The target is a metal ABC transporter ATPase from Bacillaceae.

Target sequence: MLHKVKELQLANRMKKVLKRHGIEIAHQIPGRIRLKSPVWRNNPQMVNPLIQQFKNETRIFSIEYTAETGSLLINYDHSPVDHVMQLEAWVEKIESVSFEGEKR

Starting nanobody, numbered sequentially along the chain: EVQLLESGGGEVQPGGSLRLSCAASGFTFSDSNMSWYRQAPGKQREWVSTIFASGSTYYAESVKGRFTISRDNAKNTLYLQMSSLRAEDTAVYYCATNQLIIEPGRIRLINYWGQGTLVTVKP

The two are predicted to dock like this:
């Protein structure tokens, strides 16, 4: 019998989706994740709409974009019940904005 | 500076009602989404309800139909009308908002919290 961890499969999917858009997870612990992308460096016009997608997300404590490093630092409410599904939903928001921005 | 001050908590019997208030200052209240959270003893903080600047409202399933969020933009005040209270509603209730700060080289979305008001539903 295969000992499959559903959370591991979801985490791998999230990493794959982010990587397709040039986004890496530079650091992650419960309640805190840092994302980086070269296309975010000195590009607030691209990043501001992405951050705005989360202003109605009540489980986000803060998002900080640093232009020089092209990084987003996200502090969020880590709930044991739904934290994995919450992260997946947020990754899908990031994917939809990045995909639309690459449509040229 | 952003300030949020909750009030209206107290002791109530099961089935009773309370109205919480949150006085807000230091930001443009009418442009901001406002939320209520709660934290029971020994538990993590949980989301209760959000009212958007547009007036749209959303509720956690555990309170839907019993709690009503509202706002008065002229008074910079957020409300939570709680009805049909149960013992599991006992918690410290917090008012919260997000602020977007745009500066050269940095964009920050920051969530601010009040100090909380205690609601106790007697067994």
């Amino acid at each position: 019998m295969l000992h499959k961890v559903k959370e591991l499969q979801l985490a791998n999917r999230m990493k794959k989706v982010l990587k397709r858009h040039g986004i890496e997870i530079a650091h992650q612990i419960p309640g805190r994740i840092r994302l980086k992308s070269p296309v975010w460096r000195n590009n607030p016009q691209m990043v501001n709409p992405l951050i705005q997608q989360f202003k109605n997300e009540t489980r986000i404590f803060s998002i900080e974009y640093t232009a020089e490093t092209g990084s987003l630092l996200i502090n969020y409410d880590h709930s044991p019940v739904d934290h994995v599904m919450q992260l997946e939903a947020w990754v899908e928001k990031i994917e939809s904005v990045s995909f639309e921005g690459e449509k040229r | 500076e952003v300030q949020l001050l909750e009030s209206g908590g107290g002791e109530v019997q099961p089935g009773g009602s309370l109205r919480l208030s949150c006085a807000a200052s230091g930001f443009t209240f009418s442009d901001s989404n406002m939320s209520w959270y709660r934290q029971a003893p020994g538990k993590q903080r949980e989301w209760v309800s959000t009212i958007f600047a547009s007036g749209s409202t959303y509720y956690a399933e555990s309170v839907k139909g019993r709690f009503t969020i509202s706002r008065d933009n002229a008074k910079n005040t957020l409300y939570l009308q709680m009805s049909s209270l149960r013992a599991e509603d006992t918690a410290v209730y917090y008012c919260a908002t997000n602020q977007l700060i745009i500066e050269p080289g940095r964009i920050r979305l920051i969530n601010y919290w009040g100090q909380g008001t205690l609601v106790t539903v007697k067994p």

All structures and binding effects here are computed, not measured.

## Design 1

S35K+R106G+L109R is expected to weaken the complex. In the starting binder, S35 in CDR1 grazes target T58, while in CDR3, R106 forms a salt bridge with target E64 and L109 rests against target F54, K55 and I63. The mutant cannot be placed reliably. Losing the salt bridge and putting charge on a largely hydrophobic patch are both plausible costs.

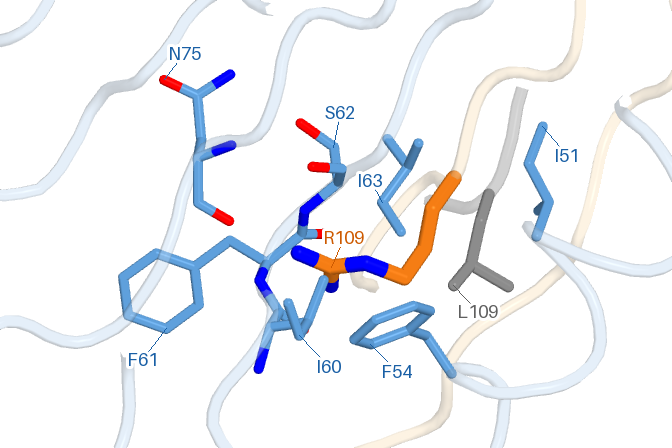
L109R laid onto the earlier pose near target I51, F54 and I63, with the old side chain gray, the new one orange and target residues blue. Here and below, any dashes link polar atoms that lie close in one sampled model; the text counts only contacts that most of the models share.

## Design 2

L109G is classed as reducing predicted affinity. Glycine could still make the backbone hydrogen bond to target I63, but it has no side chain to cover target F54, K55 and I63. No dependable pose emerges, which suggests that the leucine's packing, or its stiffer backbone, helps hold CDR3 in place.

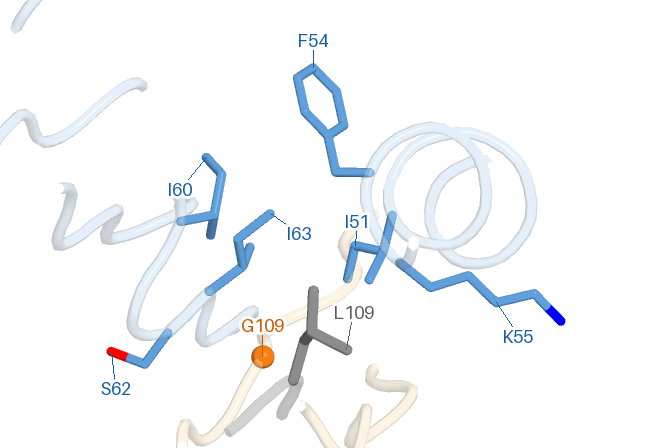
L109G laid onto the earlier pose, beside target F54, K55 and I63.

## Design 3

With R108H+L109K, predicted binding declines. Binder R108 originally lies against target E64, and histidine is shorter and mostly neutral. Lysine at 109 would bring a charge toward target F54 and I63. Either mutation could hurt, and the new contacts are uncertain.

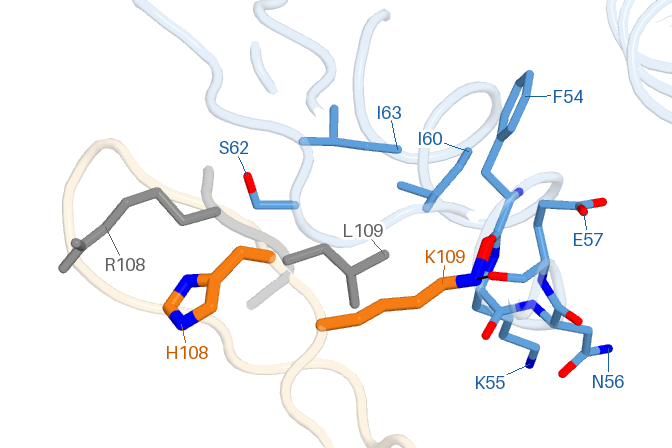
R108H+L109K near target F54, K55, S62 and I63.

## Design 4

N98F+L109I+N111I is expected to loosen the complex. Before these CDR3 mutations, N98 skims target K55, E57 and I60, and N111 meets target F61 through packing and a backbone hydrogen bond. Phenylalanine adds bulk and the isoleucines branch close to the backbone, so poor fit is possible, though there is no trustworthy pose to confirm it.

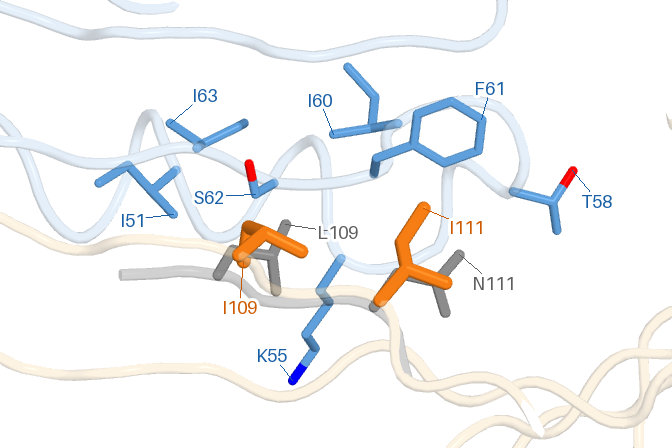
L109I+N111I laid onto the earlier pose, near target K55, F61 and I63.

## Design 5

F52H+I107F+R108K falls in the affinity-reducing class by prediction. Binder I107 normally nestles among target P44, N48, I51 and Y65, where a rigid ring may fit poorly. F52 in CDR2 also brushes target N56, and binder R108 contacts target E64. The mutant's placement is unresolved, and the effects cannot be separated.

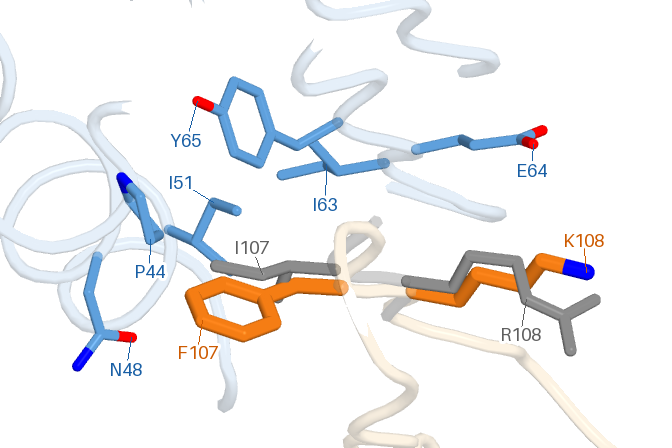
I107F+R108K with target P44, N48, I51, E64 and Y65.

## Design 6

The binder receives S35H+I102P, and modelled binding drops. Its S35 and I102 lie only at the fringes of target T58 and N48, respectively, so these contacts explain little. Histidine may crowd the interface or proline may distort CDR3, but the mutant has no settled pose. The starting sequence remains the working design.

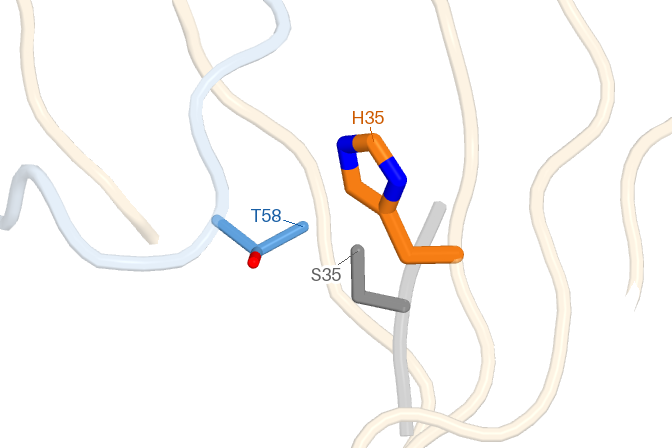
S35H beside target T58.

## Design 7

Y58E is expected to strengthen the complex, and it joins the working design. Neither tyrosine nor glutamate at this CDR2 position keeps a consistent contact with the target, and binder framework W113 loses its contact with target F61. The contacts do not explain the gain.

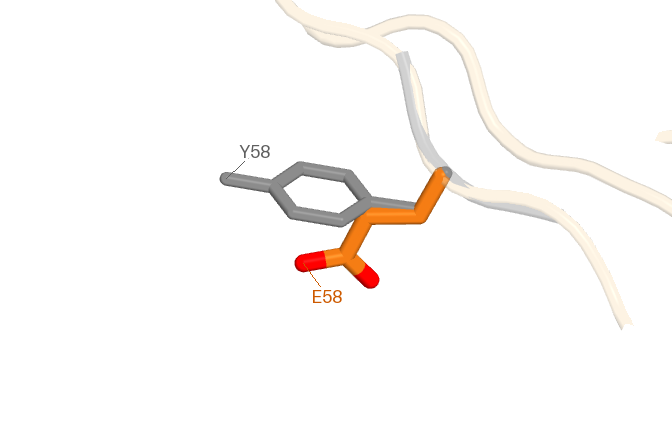
Y58E with the old binder laid onto the new pose and no target residue close enough to draw.

## Design 8

I107A+L109R rates as lowering predicted affinity, and the pose changes. Binder A107 leaves the target site formed by P44, N48, I51 and Y65, and its backbone partner shifts from Y65 to I63. Binder R109 likewise shifts from target I63 to F61, lying against T58 and F61 and bonding to the backbone of E57 and I60. CDR3 appears to slip along the target strand without its two large hydrophobic side chains.

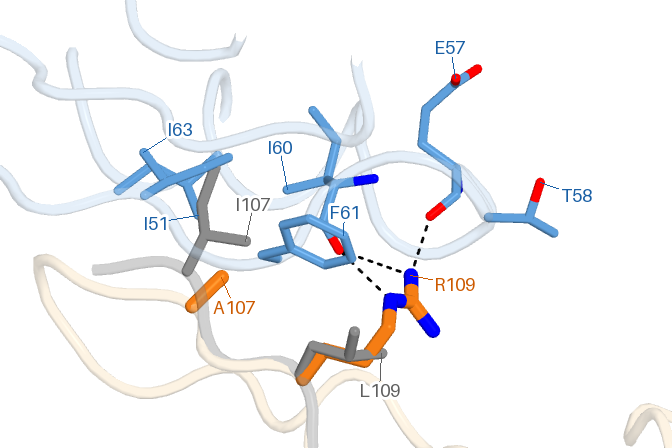
I107A+L109R with the old binder laid onto the new pose, near target E57, T58, I60, F61 and I63.

## Design 9

G105I+R108S brings a steep decline in predicted binding. Binder G105 shares a backbone hydrogen bond with target A67, and a branched residue may strain that part of CDR3. Serine at 108 also removes a positive charge beside target E64. With the mutant's pose in doubt, both explanations are tentative.

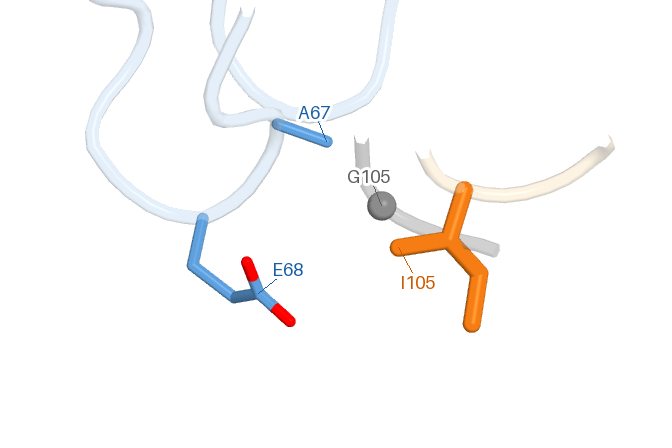
G105I near target A67 and E68.

## Design 10

I102H+I107R+R108N is expected to weaken the complex greatly, and no reliable arrangement is found. Arginine would put a long, charged side chain where binder I107 fits against target P44, I51 and Y65. That is a likely cost, although binder R108's contact with target E64 and I102's slight one with target N48 are also at stake.

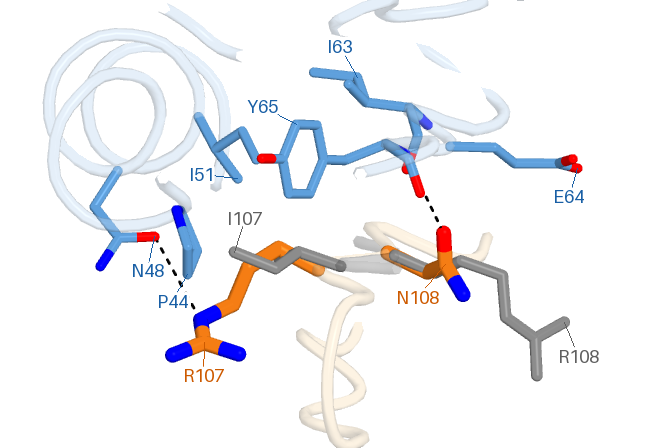
I107R+R108N with target P44, N48, I51, E64 and Y65.

## Design 11

L100I+L109V is classed as sharply reducing predicted affinity. In the working design, L100 in CDR3 leans on target Q52, and L109 covers target I51, F54 and K55. The mutant cannot be positioned with confidence. Both replacements remain hydrophobic, so shape or reach probably matters at one or both sites.

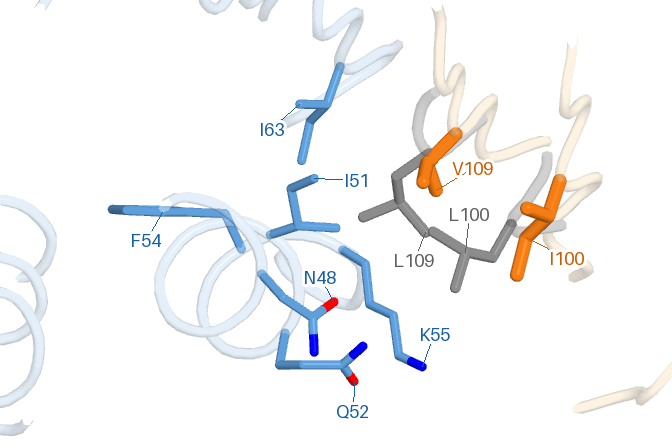
L100I+L109V near target I51, Q52, F54 and K55.

## Design 12

With G105K+L109W, predicted binding improves, and both mutations carry forward. Binder K105 keeps the backbone bond to target A67, so that bond does not require glycine. Binder W109 lies against target I51, K55 and I63, giving up F54 but retaining the backbone bond to I63.

Elsewhere, binder framework Y37 and W47 gain contacts with target F61 and T58, respectively, and binder N98 bonds to the backbone of target F61. The gain may reflect this broader seating, and neither mutation can be credited alone.

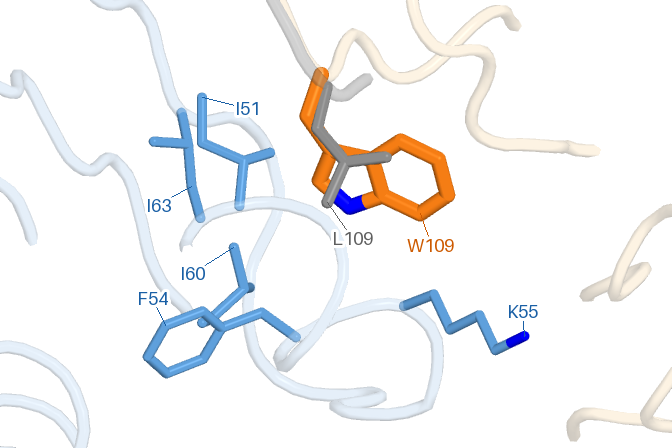
L109W among target I51, F54, K55, I60 and I63.

## Design 13

N98L+R106T+W109L is expected to tighten the complex, and this variant becomes the working design. Binder L98 trades a hydrogen bond to the backbone of target F61 for packing against target K55, plausibly along its aliphatic stem. The restored L109 regains target F54, and binder N111 adds a bond to the backbone of target I60.

Binder position 106 only grazes target Y65 before and after, so threonine has no salt bridge to lose. Better hydrophobic packing is a reasonable reading of the combined result.

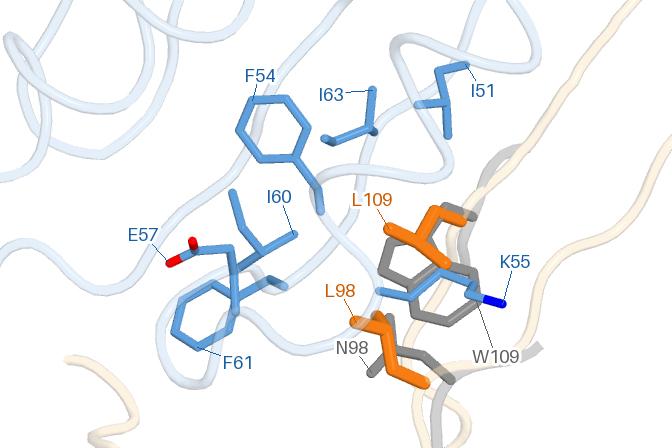
N98L+W109L near target I51, F54, K55, F61 and I63.

## Design 14

F52L+E58A ranks as strongly affinity-reducing in the prediction. Binder F52 now sits firmly against target N56, which leucine hardly reaches. Alanine loses binder E58's faint contact with target T58, and binder W47 parts from target R59. CDR2 seems to help seat the neighboring framework.

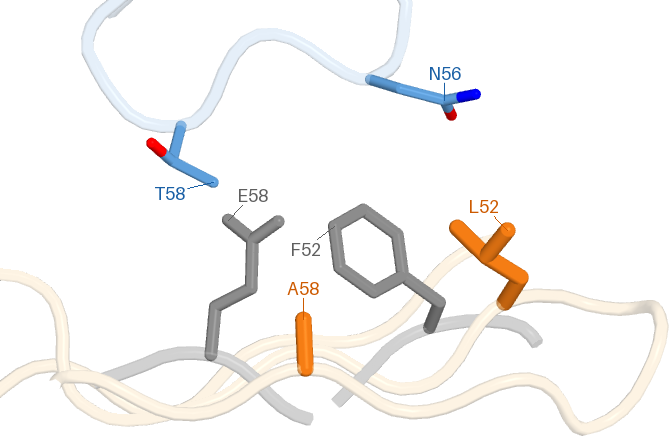
F52L+E58A beside target N56 and T58.

## Design 15

The binder takes F52S+I107M+N111L, and computed binding falls markedly. Its S52 leaves target N56, M107 touches target V47 in place of I51, and L111 rests on target F61 but loses the bond to I60. Binder Y37, W47 and T50 also lose their contacts with target F61, R59 and T58. The losses span the interface and cannot be assigned to one mutation.

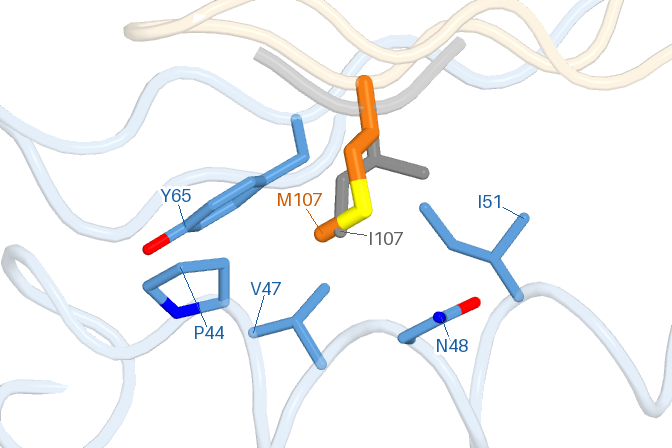
I107M among target P44, V47, N48, I51 and Y65.

## Design 16

R108A+N111V is expected to weaken the complex substantially. Binder A108 still touches target E64 but offers no complementary charge. V111 keeps the backbone pairing with target F61 and rests against it, but its side chain cannot bond to target I60. Binder K105 also loses its bond to target A67, and I107 its packing against target Y65, suggesting that CDR3 loosens along the strand.

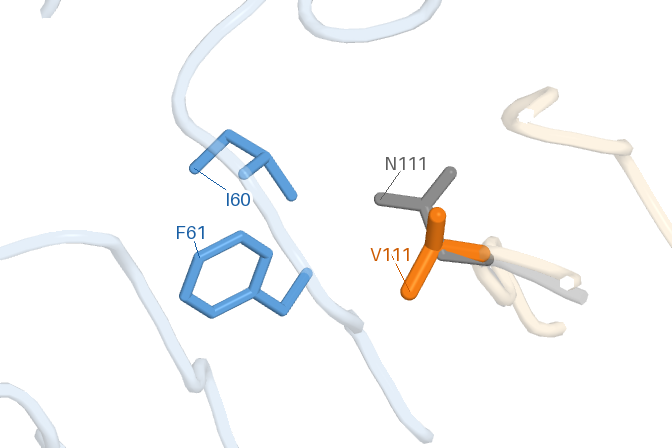
N111V beside target I60 and F61.

## Final design and interface

The highest-ranked variant is design 13, which carries Y58E+N98L+G105K+R106T relative to the start. Its predicted binding is far better than the starting nanobody's, with moderate confidence in the modelled interface.

Final sequence: EVQLLESGGGEVQPGGSLRLSCAASGFTFSDSNMSWYRQAPGKQREWVSTIFASGSTEYAESVKGRFTISRDNAKNTLYLQMSSLRAEDTAVYYCATLQLIIEPKTIRLINYWGQGTLVTVKP

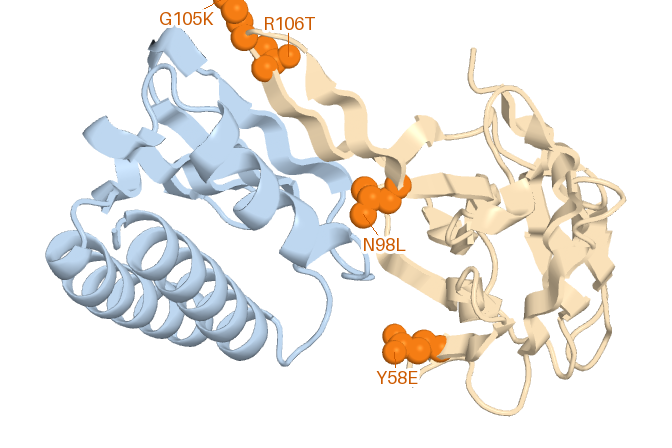
The whole final complex, with the target pale blue, the binder pale orange and side chains that differ from the start as orange spheres.

The predictions favor a CDR3 that runs along the target's strand, with binder positions 105, 107, 109 and 111 pairing through the backbone with target A67, Y65, I63 and F61. Isoleucine suits 107, against target P44, N48, I51 and Y65. Leucine suits 109, against target I51, F54, K55 and I63, and tryptophan is also accommodated.

Around this core, they favor binder N111 for its bond to the backbone of target I60, R108 beside target E64, hydrophobic L98 on target K55 and aromatic F52 on target N56. Binder E58 is preferred to tyrosine for unclear reasons. Binder N33, Y37, Q44, W47, T50 and W113 extend the interface across target N56, T58, R59, F61, D77 and H78, but none is varied here.

The predictions argue against glycine, positive charge or beta-branching at binder 109, against replacing I107 or R108, and against hydrophobic residues at 111. Only the warning about glycine rests on a lone mutation, and the others are inferred from combinations.